# Fitting a Nanobody to a YopX Domain Surface

A surface that mixes hydrophobic side chains, exposed backbone and charges of both signs poses a chemical problem: a binder must cover the nonpolar atoms without leaving polar groups stripped of water and unpaired. Here that surface belonged to a YopX protein domain-containing protein from Phragmitibacter flavus, and the binder was a nanobody. All structures and binding effects were computed rather than measured.

Target sequence: MQRSKQTFIPKMTSFSPKSTKYLQVGHFWMIPIDDRRCACGVVLALVKNGDGKLDSRSFLAGLVDWTGRTVPDEDSIQGRRIVVERFTHIKTIQMSGGEVIGKVEPWWDRSSEISKDDSIPSAGYNVLTILAKKLAST

Starting nanobody: QVQLQESGGGLVQPGGSLRLSCAASGSDISGFDMGWYRQVPGKERELVATIYFEGQTRFADSARGRFTISRGNAKNTVYLQMNNLKPEDTAVYYCWSQLAVRPDSDTWGQGTQVTVSS

The predicted pose of the binder on its target:
Amino acid sequence: MQRSKQTFIPKMTSFSPKSTKYLQVGHFWMIPIDDRRCACGVVLALVKNGDGKLDSRSFLAGLVDWTGRTVPDEDSIQGRRIVVERFTHIKTIQMSGGEVIGKVEPWWDRSSEISKDDSIPSAGYNVLTILAKKLAST
Amino acid sequence: QVQLQESGGGLVQPGGSLRLSCAASGSDISGFDMGWYRQVPGKERELVATIYFEGQTRFADSARGRFTISRGNAKNTVYLQMNNLKPEDTAVYYCWSQLAVRPDSDTWGQGTQVTVSS
Repeated sequence: MQRSKQTFIPKMTSFSPKSTKYLQVGHFWMIPIDDRRCACGVVLALVKNGDGKLDSRSFLAGLVDWTGRTVPDEDSIQGRRIVVERFTHIKTIQMSGGEVIGKVEPWWDRSSEISKDDSIPSAGYNVLTILAKKLAST
Repeated sequence: QVQLQESGGGLVQPGGSLRLSCAASGSDISGFDMGWYRQVPGKERELVATIYFEGQTRFADSARGRFTISRGNAKNTVYLQMNNLKPEDTAVYYCWSQLAVRPDSDTWGQGTQVTVSS
């Protein structure tokens, strides 16, 4: 019996984080748009509280300039523009209908840990999904 | 492409109020982040206020507490209410817009002069 020469390389196991302590910069998740399409969110930075410790519930999320009929992967999203940035709650990943499914090496120029300020808006659980649908309409 | 036309500028005494309007045409503004910048001759344009497509607002420190930004989507217009005006608020005020999912899509109005003088 001849084996295929194809080497299996395991991909990251998806997970639904309950806290930002399980997040790393570059983690990304699928944002369902409709029955056929999705967009991609990405962790841009972790957030420091006023006491200097990492916020266990909030992080800086980005929306990647990508939509597709398949689940996003590193090859399809790497290097694409980050079109939206929002501070958001860890539940945004779950409430947008996805799990963390992979990690990219950051291509954006940003510190991995930042303090909140009002130069970047905060978002409730559904804002990135609304923006993803607008992205798909363009 | 959206076009922006400011109005409502003028001369006002310190402590007075003005309301700037920015009428948009060419597109419905409901998908846009909108805002106001101002420029004093010889200086860079500076942010005054932003209203994001979802309604959240952002203000420069110099405007916070005195200015309010709002949108009337039915009139396709954004408003800047300026209260307790000070001489340092004297500038040309520019309306600004950007498609919320295309951050390189900036559009600017031609500007309206606000002068605060006793």

Residues were numbered sequentially along each chain, not by an antibody scheme.

## CDR2 and the target's loop and helix

The first round made Q56F in CDR2, where glutamine lay against target P121 and hydrogen-bonded to the backbone of S122. The edit was predicted to be severely damaging. No reliable complex emerged, possibly because a phenyl ring adds bulk and cannot supply that hydrogen bond.

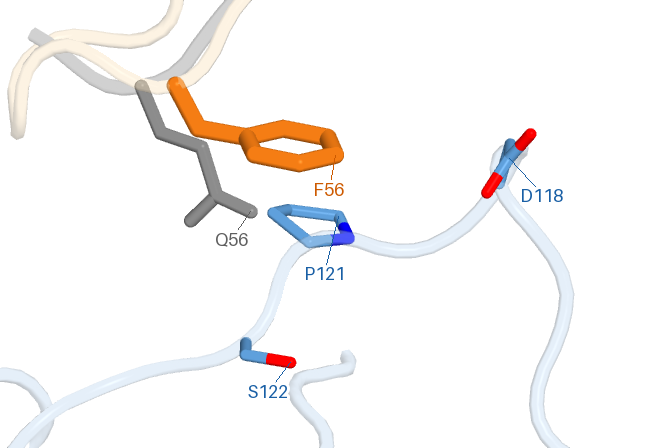
Q56F near target D118, P121 and S122, with the old side chain gray, the new one orange and target residues blue. Each close-up shows one of several predicted models, with close polar atoms joined by dashes; the text goes by what most predictions agree on, which may be fewer bonds.

Round 2 applied F53Y to the CDR2 ring that touched target V127, I130, L131 and K134. By the score, the variant was far inferior to the start. Its placement was uncertain; in this setting, the added hydroxyl may have been hard to accommodate against a largely nonpolar helix face.

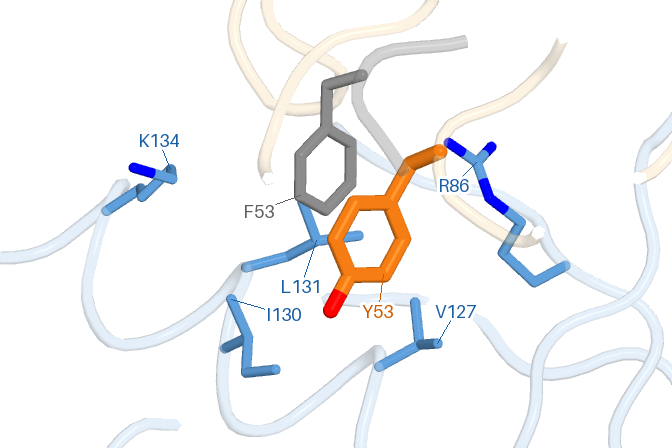
F53Y beside target V127, I130, L131 and K134.

Y52W+F53Y, in round 3, repeated that edit and enlarged the neighbouring tyrosine, which rested on target P121. The pair was predicted to be highly damaging and gave no dependable binding geometry. Since F53Y had done likewise alone, little could be inferred about the tryptophan.

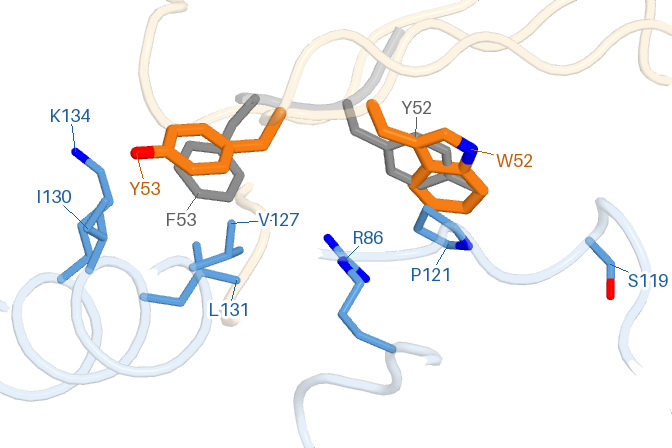
Y52W+F53Y with target S119, P121, V127 and L131.

## The interface across CDR2 and CDR3

Round 4 introduced Y52F+A100S, changing the ring on target P121 and a CDR3 alanine that grazed target V83, V84 and L131. The result was much inferior by the score, with no settled pose. Either removing the tyrosine hydroxyl or placing serine beside nonpolar residues could have been responsible.

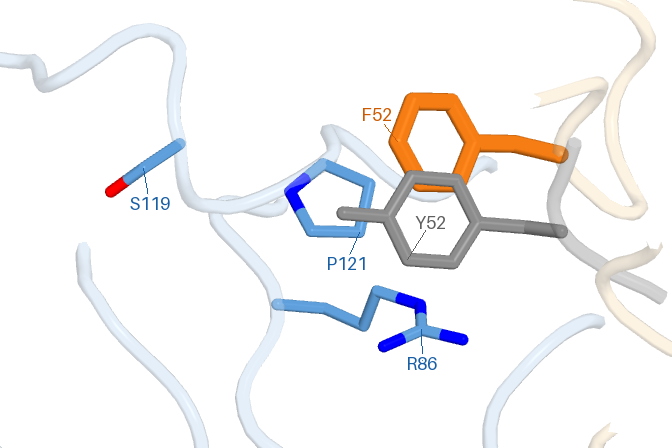
Y52F near target R86, S119 and P121.

In round 5, Q56Y+P103V replaced the glutamine bonded to target S122 and a CDR3 proline lying against target R81 and V83. This was predicted to be very damaging. The nanobody could not be placed reliably, perhaps because the glutamine's bond or the proline's restraint on the loop was missing.

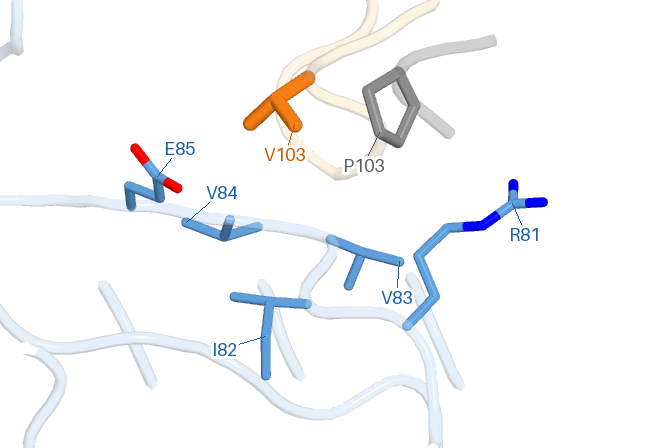
P103V alongside target R81, V83 and V84.

Round 6 combined F53G+L99R, altering the ring on the target helix and a CDR3 leucine that only brushed target T138. The score placed the variant far below the start, and no convincing complex formed. Glycine plausibly sacrificed packing and loosened CDR2, although the arginine's effect was not separated.

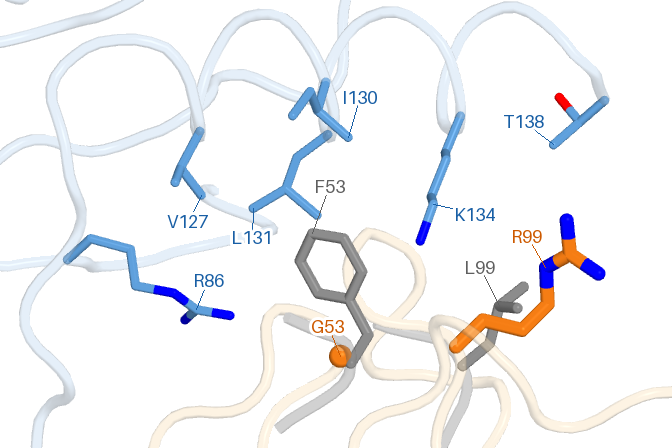
F53G+L99R with target V127, L131, K134 and T138.

Round 7 made F53Y+A100V, at the same ring and at the alanine just reaching target V83, V84 and L131. The pair was predicted to be advantageous and became the best design so far. Y53 contacted target V127 and L131, while V100 settled against V84 and L131. Binder D33 gained a salt bridge to target R86, and binder Y52 gained hydrogen bonds to the target backbone at D118 and S119, although binder P103 left target R81. Comparison with round 2 credited the recovery to valine, whose branched side chain probably filled space between the target's strand and helix. Whether tyrosine itself helped remained unknown.

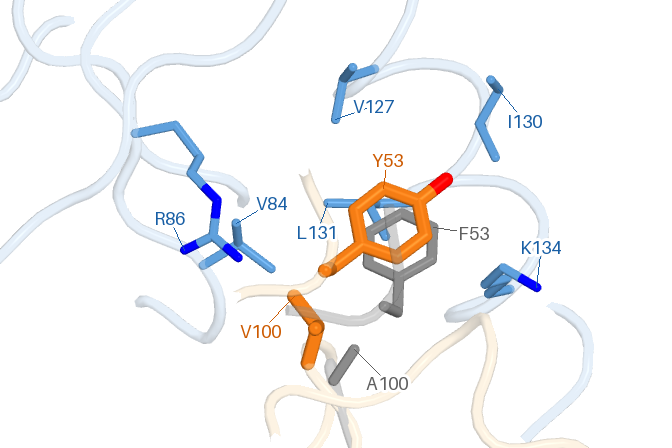
F53Y+A100V with target V84, R86, V127 and L131.

## Around the target's proline-bearing loop

Round 8 applied D33W+Y52E to the CDR1 aspartate paired with target R86 and the tyrosine contacting target D118, S119 and P121. The combination was far inferior by the score and yielded no trustworthy pose. Likely liabilities included losing the salt bridge and bringing a negative charge near target D118.

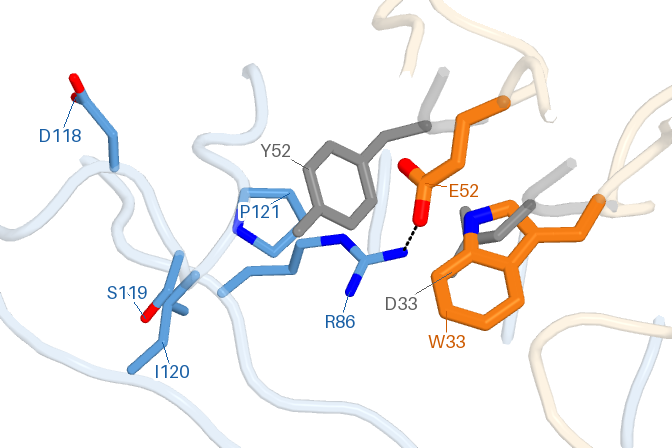
D33W+Y52E near target R86, D118, S119 and P121.

Q56L+P103A followed in round 9. Glutamine had touched target P121 and bonded to the S122 backbone, while proline had rested on target V83. The edits were predicted to be strongly damaging, leaving the binding mode unresolved. Leucine cannot reproduce an amide's hydrogen bonding, though the proline's removal may also have mattered.

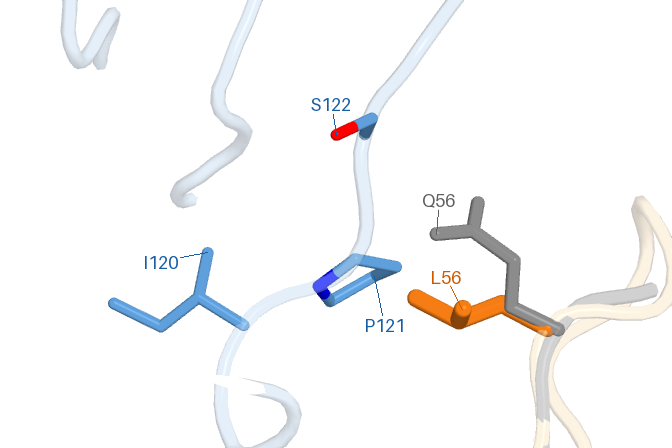
Q56L laid onto the earlier design's pose, beside target I120, P121 and S122.

In round 10, Y53W+Q56R enlarged the ring on target V127 and L131 and the glutamine at target P121 and S122. By the score, this was greatly inferior to the best design so far. No clear arrangement emerged, suggesting that one or both larger side chains fitted poorly.

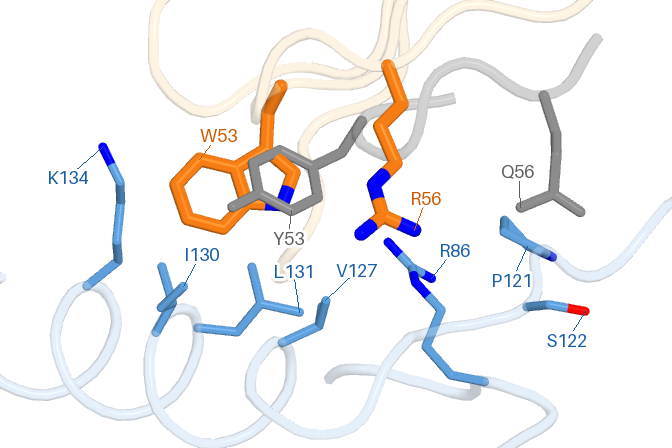
Y53W+Q56R with target P121, S122, V127 and L131.

Round 11 made Y52W+Q98K. The tyrosine had covered target P121 and bonded to the backbone of D118 and S119; the CDR3 glutamine had no persistent partner. The variant was superior by the score, and both edits were carried forward. W52 lost those hydrogen bonds but lay across target S119 and P121, and binder P103 regained target R81. The broader indole may have covered the loop better, but K98, despite making no lasting contact, could have contributed indirectly.

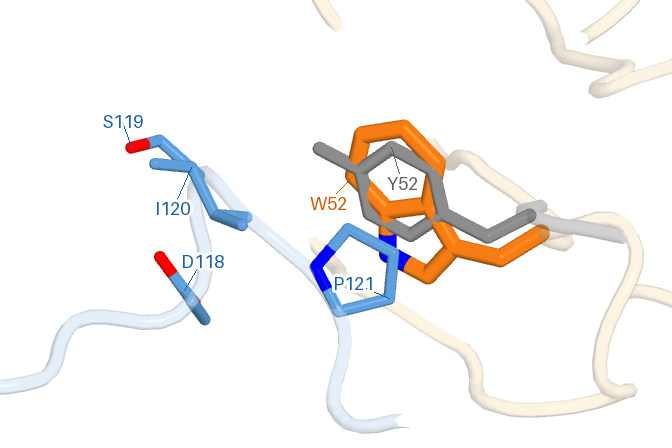
Y52W beside target D118, S119, I120 and P121.

## CDR1 and the helix face

Round 12 introduced F32H at a CDR1 position without steady target contact. The edit was predicted to be tolerated, scoring about the same, and was not retained. Histidine likewise found no partner, consistent with a position outside the interface.

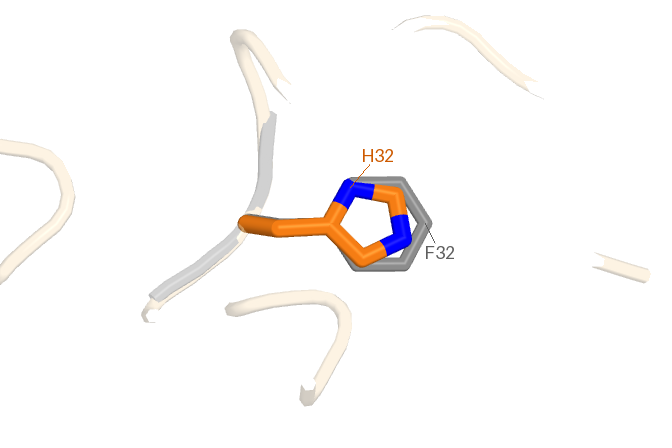
F32H, with no target residue close enough to be drawn.

G31F, in round 13, replaced the adjacent glycine, which scarcely reached target K134. It was predicted to be strongly advantageous and gave the new best design so far. F31 lay against target I130, L131 and K134, while binder Y53 gave up a contact it had by then made with that lysine. The gain belonged to this single edit and probably came from burying two hydrophobic side chains and the lysine's aliphatic stem.

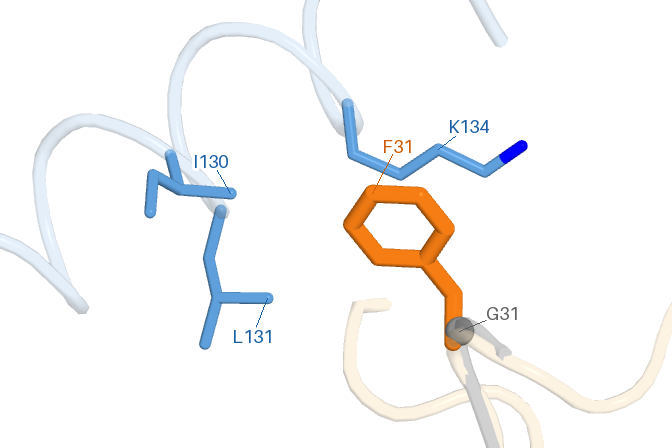
G31F with target I130, L131 and K134.

## The charged rim and its neighbours

Round 14 made F31S+R58L, changing that ring and a CDR2 arginine that touched target S119 and formed a salt bridge with D118. The score judged the pair far inferior. S31 hydrogen-bonded to target K134 but no longer covered I130 or L131, and L58 touched target D118 without pairing its charge. Binder Y53 exchanged target V127 for K134, and binder V100 lost target V84. The new hydrogen bond apparently could not offset the lost packing and salt bridge.

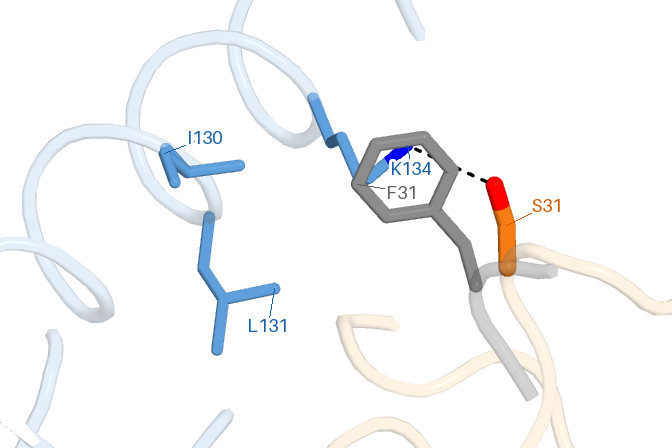
F31S with target I130, L131 and K134.

In round 15, E54L+R58H replaced the CDR2 glutamate that paired with target R86 and touched V127, along with the arginine paired with target D118. These edits were predicted to be severely damaging. L54 merely skimmed target V127, while H58 hydrogen-bonded to target D118 and still touched S119. Binder D33, Y53 and V100 also lost target R86, V127 and V84, respectively, suggesting that the charge pairs had helped align the wider interface.

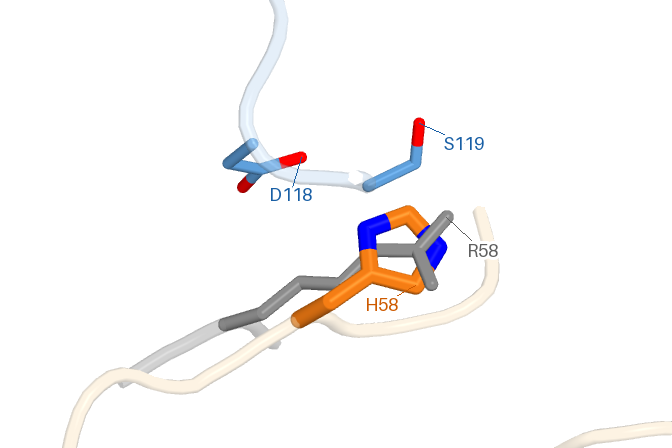
R58H beside target D118 and S119.

Round 16 applied F31V+L99D to the ring covering target I130, L131 and K134 and to the leucine now grazing that lysine. The variant was much inferior by the score. V31 reached only target K134, with which D99 formed a salt bridge. As with serine, reduced helix coverage was a plausible cause, though desolvating the aspartate may have added a cost.

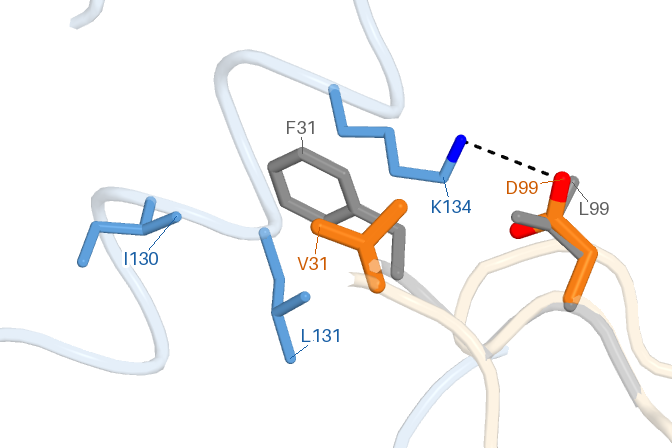
F31V+L99D near target I130, L131 and K134.

Round 17 combined W52Y+R58S, at the tryptophan on target S119 and P121 and the arginine on target D118 and S119. The pair was predicted to be damaging and was not kept. Y52 retained target P121 and bonded to the S119 backbone, while S58 hydrogen-bonded to target D118 but lost S119. The smaller ring, the missing salt bridge or both could have explained the decline.

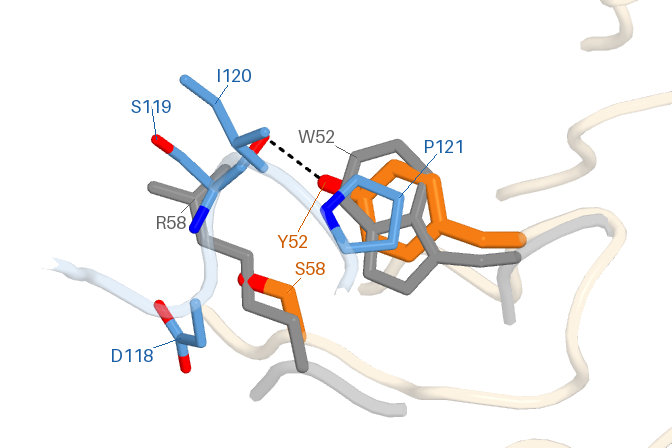
W52Y+R58S with target D118, S119 and P121.

## The assembled interface

The best design overall came from round 13 and carried G31F+Y52W+F53Y+Q98K+A100V. It was far superior to the start by the score, and its interface was modelled with confidence.

Final nanobody: QVQLQESGGGLVQPGGSLRLSCAASGSDISFFDMGWYRQVPGKERELVATIWYEGQTRFADSARGRFTISRGNAKNTVYLQMNNLKPEDTAVYYCWSKLVVRPDSDTWGQGTQVTVSS

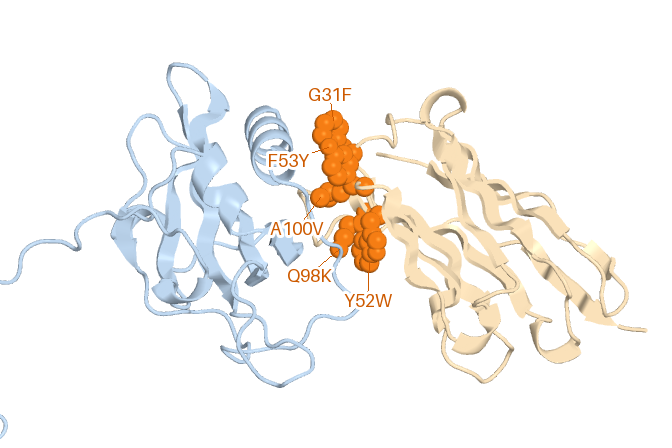
The whole final complex, with the target pale blue, the binder pale orange and side chains differing from the start as orange spheres.

The predictions favored broad nonpolar coverage of the target helix, with phenylalanine at binder position 31, an aromatic ring at 53 and valine at 100 spanning target V84 and L131. Along the target loop, they favored a large aromatic residue at binder position 52 and glutamine at 56 to meet the S122 backbone. Complementary charges surrounded these contacts: binder D33 and E54 faced target R86, and binder R58 faced target D118. Binder V101 through D104 added packing and salt bridges to target D65 and R81, although none was edited alone.

The predictions disfavored small residues at binder position 31, every tested replacement of Q56, and variants that removed the charges at 33, 54 or 58. Most of that evidence came from paired edits, so individual contributions remained uncertain. Overall, the favored pattern was added hydrophobic contact with the existing charge pairs and the glutamine's backbone hydrogen bond left intact.